# Antibody swaps against the Ral guanine nucleotide dissociation stimulator

The target is the N-terminal Ras-GEF domain of human Ral guanine nucleotide dissociation stimulator.

Target sequence: KVRTVKAGTLEKLVEHLVPAFQGSDLSYVTIFLCTYRAFTTTQQVLDLLFKRYGRCDALTASSRYGCILPYSDEDGGPQDQLKNAISSILGTWLDQYSEDFCQPPDFPCLKQLVAYVQLNMPGSDLERRAHLLLAQLE

Starting antibody, with residues labelled VH or VL and numbered sequentially along each chain: VH: QVQLVQSGAEVKKPGASVKVSCKASGYTSTPQIIHWVRQAPGQGLEWMGRILVYVGYEKYAPRLQDRVTMTRDTSTSTVYMELSSLRSEDTAVYYCARTEELSLAYWGQGTTVTVSS VL: DVVMTQSPLSLPVTLGQPASISCKSSQSLYYYRDIYLLNWFQQRPGQSPRRLIYEASKRASGVPDRFSGSGSGTDFTLKISRVEAEDVGVYYCMQTRHKPYTFGQGTRLEIK

Predicted complex (target, then binder):
């Protein structure tokens, strides 16, 4: 039986992943990653997460809290903390539920992840891991 | 930790088929991707193909694609490799191996298949 | 298919001395950034292969630090700084950049 969640409700659930991680409510992140398949798809979660925490230019930064700016800030600053949170959530997802990203023959969810981390987190371990997983699957 | 246990040795006649099993156990954080590699007596290693266990998606070496079939049974965590139309050249030890980061990190003990008349 | 050529094919070495094995590929094994998809395996007599090196230079867990890998592009090297008795066996390089994946012919290491 397929369950549906209203778009606004799902968006809020996904948006809460980062504040929950930053506030040390790791139970929320763990529970979400364990249960979300009952009411949505991996593709929809990624779409919403990357829409909310995607890259923004300087003109839109003041109107959109939590976006990743094109500039690096200093170590430990707000952008560094945001990237660390997102990286940790995605890393946990890839570590514990990597099969969510493995949808043959095109692997669209994994390609989306690769594109996101390549753009927003170049040189990261997550970028390397995502690329290597895609290479294994293709 | 991660273990791959293969079925026992087989003796087959030319033209027959053989099906080798590989049972996986143990946790790892990477997707379960099982490769098959064979080694003829006194020879090197030949990659045969691989299967993505979760989804049942296979890729085979082109030389063997007409004769090899890989399947899985997720309820028993077992992967199977079937090679048909056997020839004497197929006499080899057949290994299953599990990937970590595009590298064959864990290997089964090997299954000897002998093809003779 | 990518041809992997190892040299030497037979390598007698005195205990305690260094050993070096070359692996050359017919195509670049470059994948992304500084990643080269070249692996090294050891097969002791009567045993299954064992992973030593992945990504050309990364040592697998449990592998002694006397084993090291290097190289880029099409030229790769496995080095053993001080050969020990348990190092006897056949060493294979394997590329995983291009399907079908292919192995070198193997290098038999023996103690003389």
């Amino acid at each position: 039986k397929v369950r549906t969640v209203k778009a606004g409700t799902l968006e809020k659930l996904v948006e809460h992943l980062v504040p929950a991680f930053q506030g040390s409510d790791l139970s929320y992140v763990t529970i979400f990653l364990c249960t979300y398949r009952a009411f949505t798809t991996t593709q929809q979660v990624l779409d919403l997460l990357f829409k909310r925490y995607g890259r923004c230019d300087a003109l839109t930064a003041s109107s959109r809290y939590g976006c990743i700016l094109p500039y690096s800030d200093e170590d430990g600053g707000p952008q560094d903390q945001l990237k660390n949170a997102i990286s940790s959530i995605l890393g946990t997802w890839l570590d514990q539920y990597s099969e969510d990203f493995c949808q043959p023959p095109d692997f669209p969810c994994l390609k989306q992840l690769v594109a996101y981390v390549q753009l927003n987190m170049p040189g990261s371990d997550l970028e390397r891991r995502a690329h290597l997983l895609l290479a294994q699957l293709e | 930790q991660v273990q791959l246990v293969q079925s026992g040795a087989e003796v087959k006649k030319p033209g027959a088929s053989v099906k080798v099993s590989c049972k996986a156990s143990g946790y790892t954080s990477t997707p379960q991707i099982i490769h098959w590699v064979r080694q003829a007596p006194g020879q090197g290693l030949e990659w045969m193909g691989r299967i993505l266990v979760y989804v049942g998606y296979e890729k085979y070496a082109p030389r063997l694609q007409d004769r090899v079939t890989m399947t899985r049974d997720t309820s028993t965590s077992t992967v199977y490799m079937e090679l048909s139309s056997l020839r004497s050249e197929d006499t080899a030890v057949y290994y299953c191996a599990r990937t970590e980061e595009l590298s064959l990190a864990y290997w089964g003990q090997g299954t000897t298949v002998t093809v003779s008349s | 298919d990518v041809v992997m050529t190892q040299s030497p094919l037979s390598l007698p070495v005195t205990l305690g001395q260094p050993a070096s094995i070359s692996c050359k590929s017919s195509q670049s094994l470059y994948y992304y950034r500084d990643i080269y998809l070249l692996n090294w395996f050891q097969q002791r007599p009567g045993q299954s292969p064992r992973r030593l090196i992945y990504e050309a230079s990364k040592r697998a867990s449990g592998v002694p630090d006397r084993f090291s890998g290097s190289g880029s592009g099409t030229d790769f090297t496995l080095k053993i700084s001080r050969v020990e008795a348990e190092d006897v066996g056949v060493y294979y390089c394997m590329q995983t950049r291009h399907k079908p994946y292919t192995f070198g012919q193997g290098t038999r290491l023996e103690i003389k």

Every structure and binding effect here is computed, not measured.

## VL tyrosine 32 to serine, VL glutamate 55 to tyrosine

Does this pair improve binding, or is it a liability?

Prediction: It's a severe liability. In the parent sequence, VL Tyr32 lies against target Gln118, Glu127 and His131, while VL Glu55 salt-bridges target Arg128. The mutant cannot be placed reliably; losing the ring, the charge or both may be responsible.

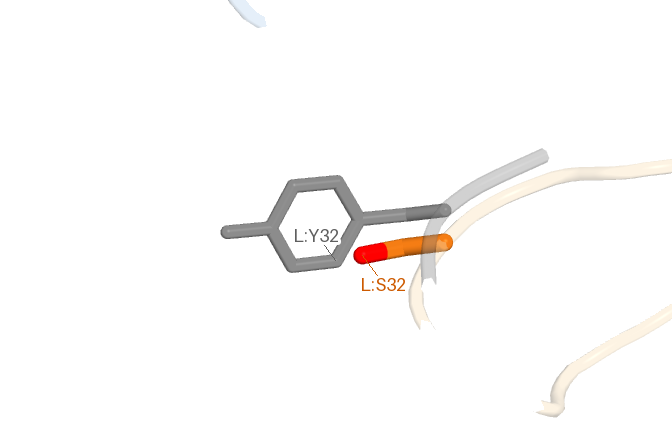
VL tyrosine 32 (gray) to serine (orange), with the old binder overlaid on the new pose and no target residue (otherwise blue) near enough to draw. Here and below, any dashes link polar atoms that lie close in one sampled model; the text goes by what most predictions agree on, which may be fewer bonds.

## VH tyrosine 57 to tryptophan

Is binding diminished in this mutant?

Prediction: Yes, greatly. VH Tyr57 in CDR-H2 rests on target Pro104, Pro105 and Phe107, a surface suited to an aromatic ring. Tryptophan yields no dependable complex, suggesting that aromatic character alone is insufficient.

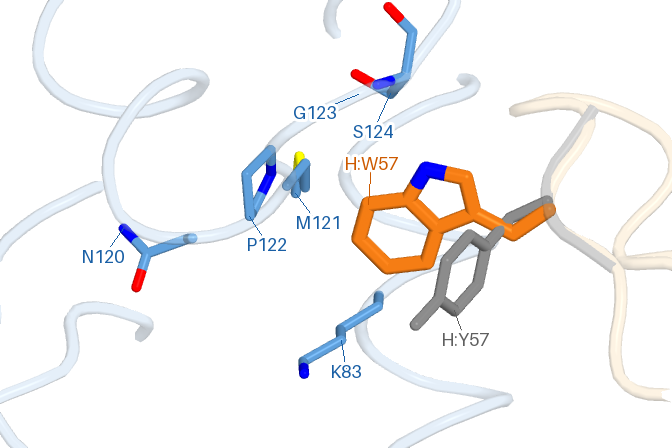
VH tyrosine 57 to tryptophan, with the old binder overlaid on the new pose near target Lys83 and Asn120 through Ser124.

## VH tyrosine 54 to lysine, VH glutamate 101 to asparagine, VL arginine 33 to lysine

Is this an improvement or a regression over the parent sequence?

Prediction: Neither; it performs on par. VH Lys54 adds a salt bridge to target Glu99, VH Asn101 loses one to Arg128, and VL Lys33 preserves one to Glu127. Gain and loss may cancel.

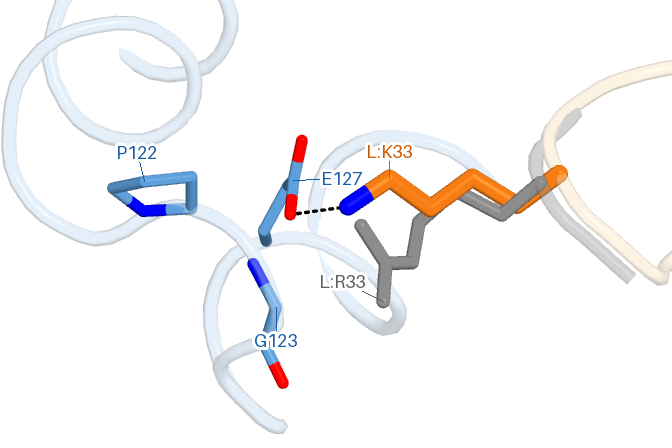
VL arginine 33 to lysine beside target Pro122, Gly123 and Glu127.

## VH threonine 99 to asparagine, VL tyrosine 32 to glutamine

What would you expect these swaps to do to binding?

Prediction: Probably weaken it sharply. VH Thr99 only grazes target Gln136, whereas VL Tyr32 covers target His131 and hydrogen-bonds to Glu127. The mutant has no trustworthy pose, and neither swap can be singled out.

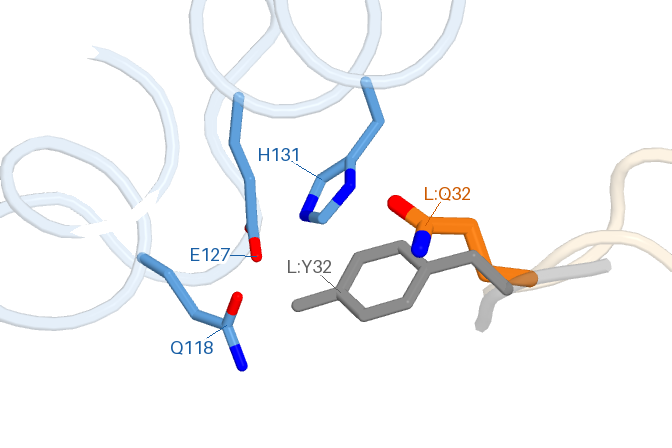
VL tyrosine 32 to glutamine beside target Gln118, Glu127 and His131.

## VH serine 29 to alanine, VH tyrosine 57 to phenylalanine

How does complex formation respond?

Prediction: It is strongly disfavoured. VH Ser29, against target Asp95, and VH Tyr57, against the target's prolines, each lose a hydroxyl. Neither shows a hydrogen bond to the target, and the mutant's placement is uncertain, so contacts leave this unexplained.

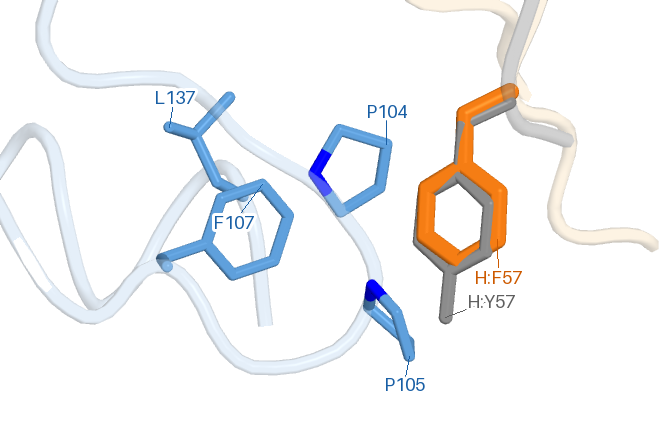
VH tyrosine 57 to phenylalanine beside target Pro104, Pro105 and Phe107.

## VH threonine 30 to glycine, VH glutamine 32 to methionine, VH leucine 52 to isoleucine

Do these swaps help binding or hurt it?

Prediction: They help greatly, and this becomes the parent sequence. VH Ile52 keeps leucine's hydrophobic contacts with target Phe107 and Leu137, while both CDR-H1 positions remain peripheral. Elsewhere, VL Arg33 gains hydrogen bonds to the target backbone at Gly123 and Ser124. The loops may settle differently, but no single swap earns the credit.

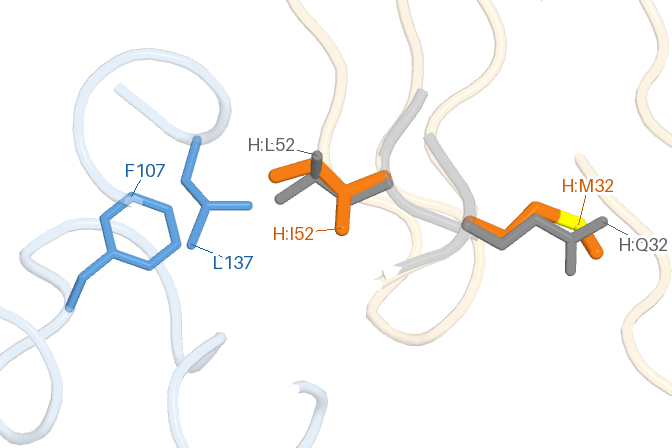
VH leucine 52 to isoleucine and glutamine 32 to methionine, with target Phe107 and Leu137.

## VH tyrosine 54 to glycine

Is binding diminished here?

Prediction: No, it is undiminished. The ring's packing against target Glu99 gives way to a hydrogen bond from the VH Gly54 backbone, so this side chain appears dispensable.

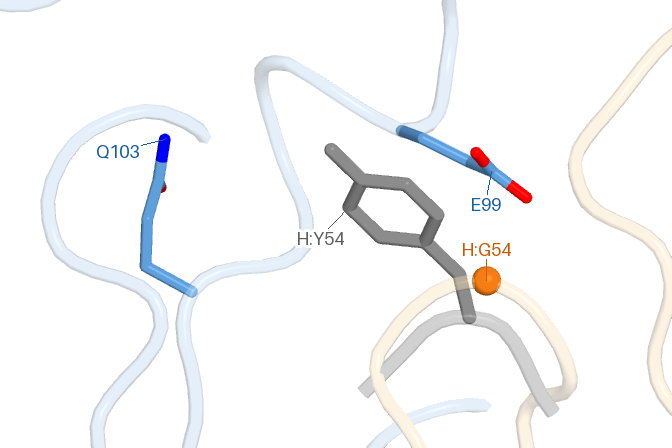
VH tyrosine 54 to glycine beside target Glu99 and Gln103.

## VH glutamate 101 to glycine, VH leucine 102 to isoleucine, VL isoleucine 35 to tyrosine

Is this mutant an improvement or a regression?

Prediction: Neither. VH Gly101 trades the salt bridge with target Arg128 for a backbone hydrogen bond to Gln136, perhaps an even exchange. VH Ile102 still meets target Ala135 and Gln136, and VL Tyr35 still meets Arg128.

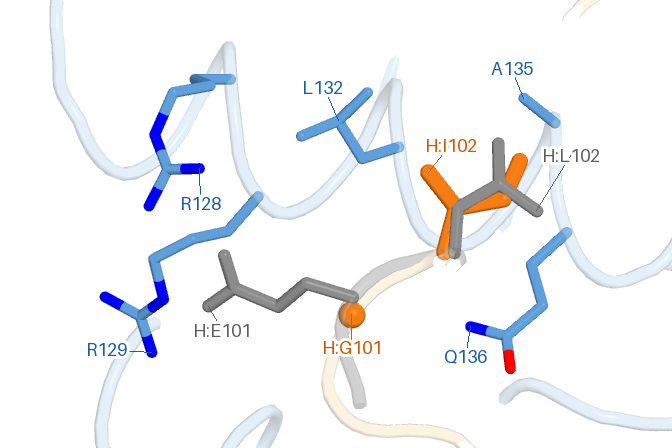
VH leucine 102 to isoleucine and glutamate 101 to glycine, with target Arg128, Ala135 and Gln136.

## VH threonine 99 to glutamine, VL lysine 58 to aspartate

What, if anything, should happen to binding strength?

Prediction: It probably falls. VL Asp58 removes a positive charge near target Arg128, seemingly helpful, but makes no lasting contact. VH Gln99 touches target Gln136 without threonine's hydrogen bond and may be too long here.

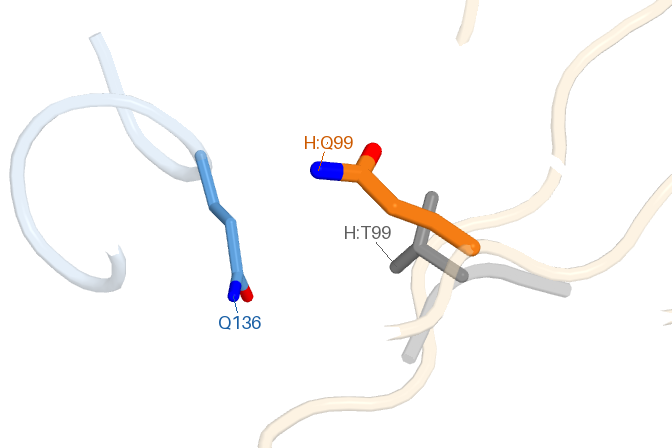
VH threonine 99 to glutamine beside target Gln136.

## VL lysine 99 to leucine

What does this swap do to complex formation?

Prediction: It leaves it unaffected. CDR-L3 loses its hydrogen bond to the backbone of target Glu138, but VH Lys59 gains one there, possibly compensating.

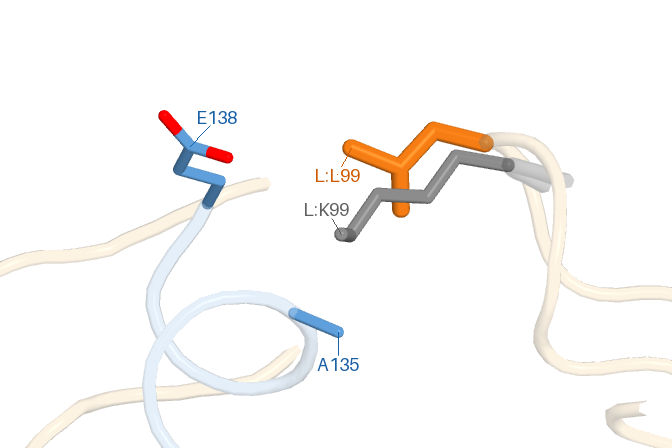
VL lysine 99 to leucine beside target Ala135 and Glu138.

## VH valine 55 to tyrosine

Does this swap improve binding, or is it a liability?

Prediction: It improves binding and joins the parent sequence. Valine reaches only target Pro104. VH Tyr55 spans target Cys102, Gln103 and Pro104 and hydrogen-bonds to the Glu99 backbone. A longer side chain with a polar tip seems to suit this junction of helix and loop.

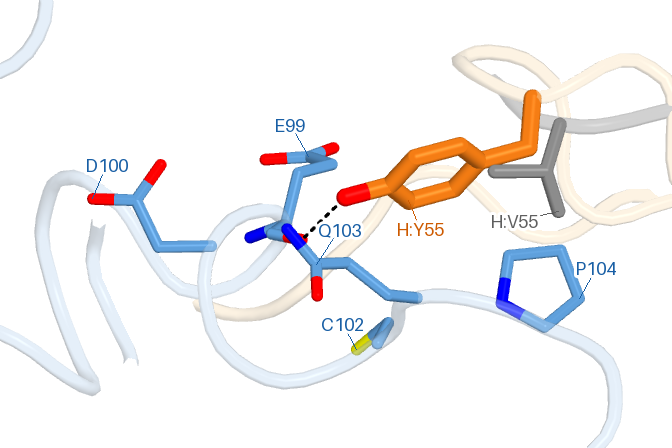
VH valine 55 to tyrosine beside target Glu99, Cys102, Gln103 and Pro104.

## VH tyrosine 55 to valine, VH glutamate 58 to valine

Is binding diminished in this mutant?

Prediction: No, it holds. VH Val55 again touches only target Pro104, and VH position 58 has no stable contact either way. The contacts don't explain why this reversal is tolerated, which tempers the case for tyrosine, though the parent sequence keeps it.

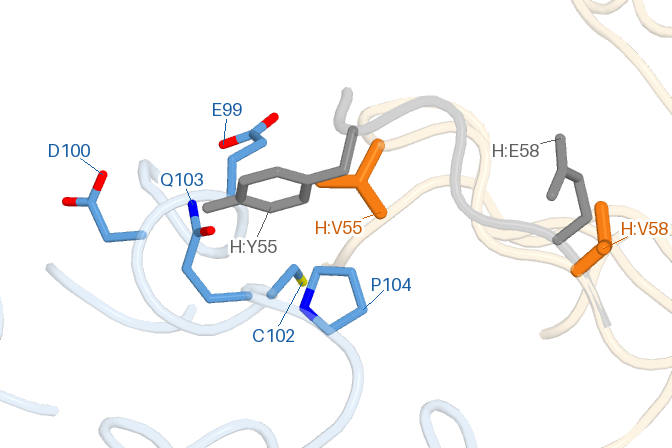
VH tyrosine 55 to valine and glutamate 58 to valine, with target Glu99 and Pro104.

## VH methionine 32 to asparagine, VH threonine 99 to serine

Is this a step forward or back?

Prediction: Neither. VH Asn32 keeps a hydrogen bond to target Glu99 through its backbone, which needs no particular side chain. VH Ser99, small like threonine, hydrogen-bonds to target Gln136 where threonine rests against it.

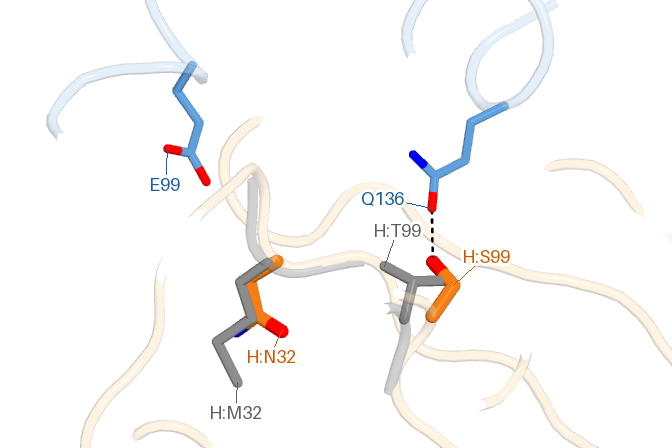
VH threonine 99 to serine and methionine 32 to asparagine, with target Glu99 and Gln136.

## VL tyrosine 32 to glutamine, VL arginine 33 to asparagine

What would you expect these swaps to do?

Prediction: Probably nothing. CDR-L1 gives up its hydrogen bond and salt bridge to target Glu127, but VL Gln32 hydrogen-bonds to His131. The earlier setback involving this glutamine may therefore reflect VH Asn99 or the different parent sequence.

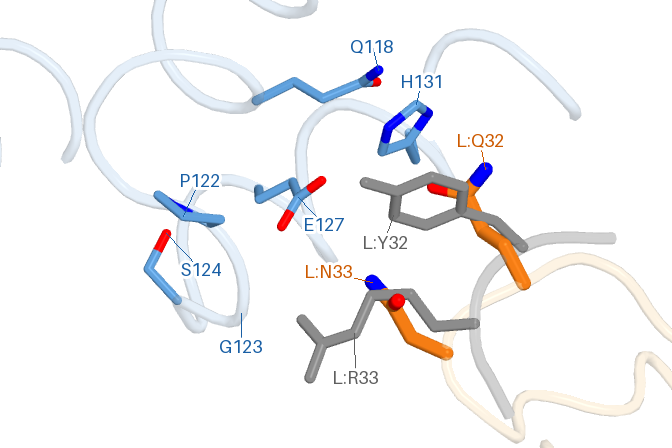
VL tyrosine 32 to glutamine and arginine 33 to asparagine, with target Glu127 and His131.

## VH threonine 99 to serine, VH leucine 102 to valine

How does complex formation fare?

Prediction: It is favoured, and both swaps enter the parent sequence. VH Leu102 lies on target Leu132 and Leu133; valine meets Leu132, Ala135 and Gln136, and its backbone hydrogen-bonds to Gln136. VH Ser99 now only brushes Gln136. Smaller side chains may seat CDR-H3 better on this helix, although neither swap is tested alone.

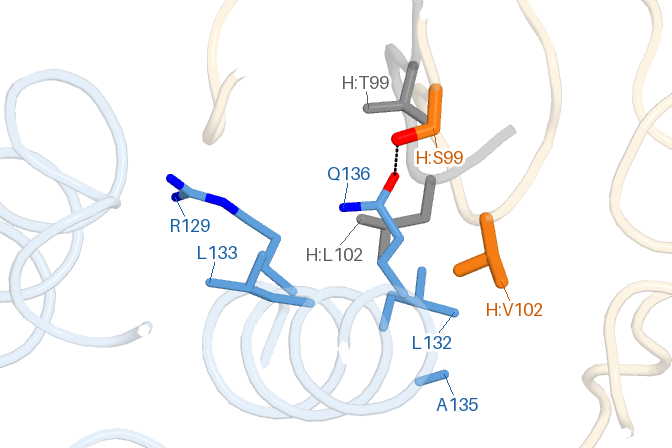
VH leucine 102 to valine and threonine 99 to serine, with target Leu132, Ala135 and Gln136.

## VL lysine 99 to glutamine

Is this swap an asset or a liability?

Prediction: Neither; it's neutral. Glutamine keeps lysine's hydrogen bond to the target Glu138 backbone, suggesting the positive charge is unnecessary.

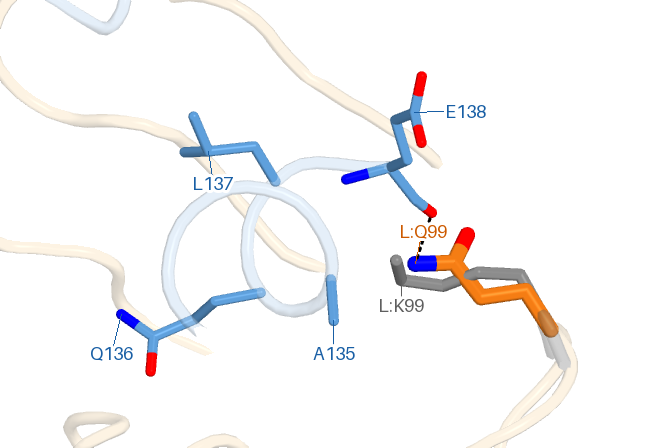
VL lysine 99 to glutamine beside target Ala135 through Glu138.

## VH arginine 50 to leucine, VL tyrosine 31 to threonine, VL tyrosine 101 to tryptophan

Does this mutant bind less well?

Prediction: No, about equally. VH Leu50 and VL Thr31 lose hydrogen bonds to the target backbone at Leu137 and His131, respectively. Perhaps in compensation, VL Trp101 presses against target Gln136 and VH Lys59 bonds to the Leu137 backbone.

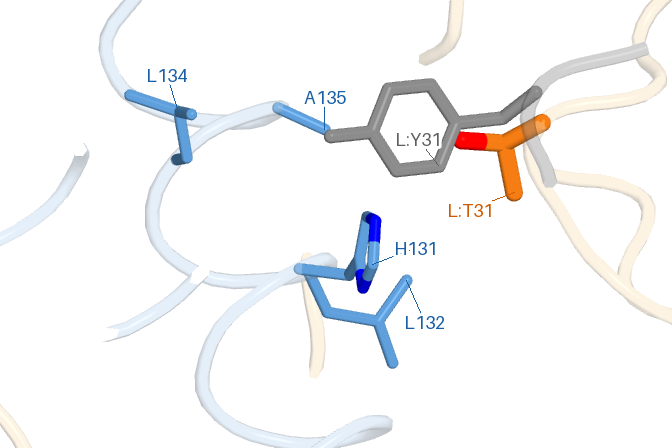
VL tyrosine 31 to threonine beside target His131, Leu132 and Ala135.

## VH tyrosine 55 to arginine, VH glutamate 101 to asparagine, VL arginine 33 to lysine

Is this an improvement or a regression?

Prediction: It performs on par. VH Arg55, also long and polar-tipped, covers target Cys102 through Pro104 and bonds to the Glu99 and Cys102 backbones. VH Asn101 gains a backbone hydrogen bond to target Gln136, while VL Lys33 loses the Glu127 salt bridge.

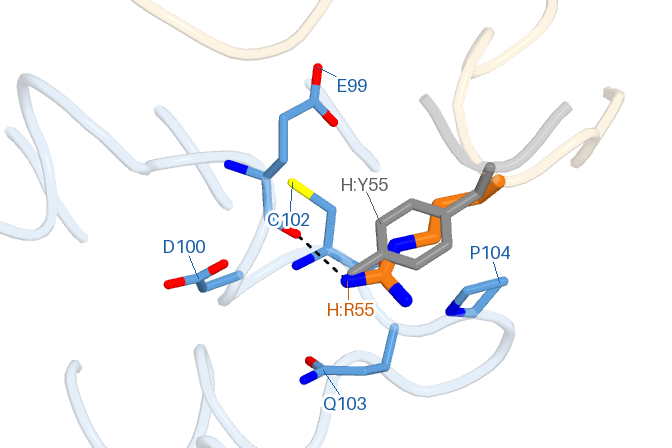
VH tyrosine 55 to arginine beside target Glu99, Cys102, Gln103 and Pro104.

## VL lysine 99 to arginine

What should this swap do to binding strength?

Prediction: Probably nothing. Arginine repeats lysine's hydrogen bond to the target Glu138 backbone, at a position that tolerates every replacement tried.

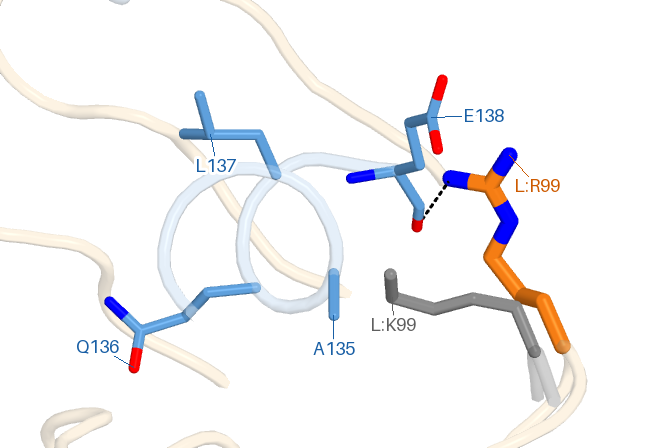
VL lysine 99 to arginine beside target Ala135 through Glu138.

## What does this target want from a binder?

The best design carries VH Gly30, Met32, Ile52, Tyr55, Ser99 and Val102, and is predicted to bind far better than the start.

Its sequence: VH: QVQLVQSGAEVKKPGASVKVSCKASGYTSGPMIIHWVRQAPGQGLEWMGRIIVYYGYEKYAPRLQDRVTMTRDTSTSTVYMELSSLRSEDTAVYYCARSEEVSLAYWGQGTTVTVSS VL: DVVMTQSPLSLPVTLGQPASISCKSSQSLYYYRDIYLLNWFQQRPGQSPRRLIYEASKRASGVPDRFSGSGSGTDFTLKISRVEAEDVGVYYCMQTRHKPYTFGQGTRLEIK

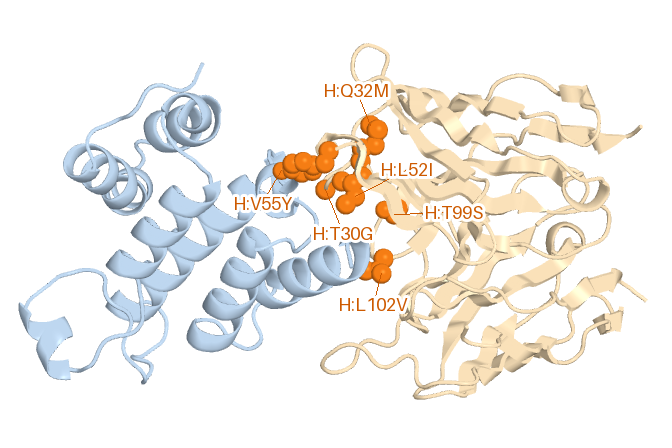
The final complex, with target pale blue, binder pale orange and changed side chains as orange spheres.

The predictions favour a CDR-H2 with hydrophobic VH Ile52 on target Phe107 and Leu137, VH Tyr57 on Pro104 and Pro105, and, less firmly, a long hydrogen-bond donor at VH 55. In CDR-H3 they favour compact VH Ser99 and Val102 together, beside target Gln136.

VL Tyr32 and Glu55 hold target Glu127, Arg128 and His131 in the model, although VL 32 can accept glutamine. Several other salt bridges appear expendable, and VH 54 and VL 99 tolerate varied chemistry. The predictions argue against replacing VH Tyr57, even with another aromatic, enlarging VH 99, or changing VL Tyr32 and Glu55 together, with the caution that most of this evidence comes from combined swaps.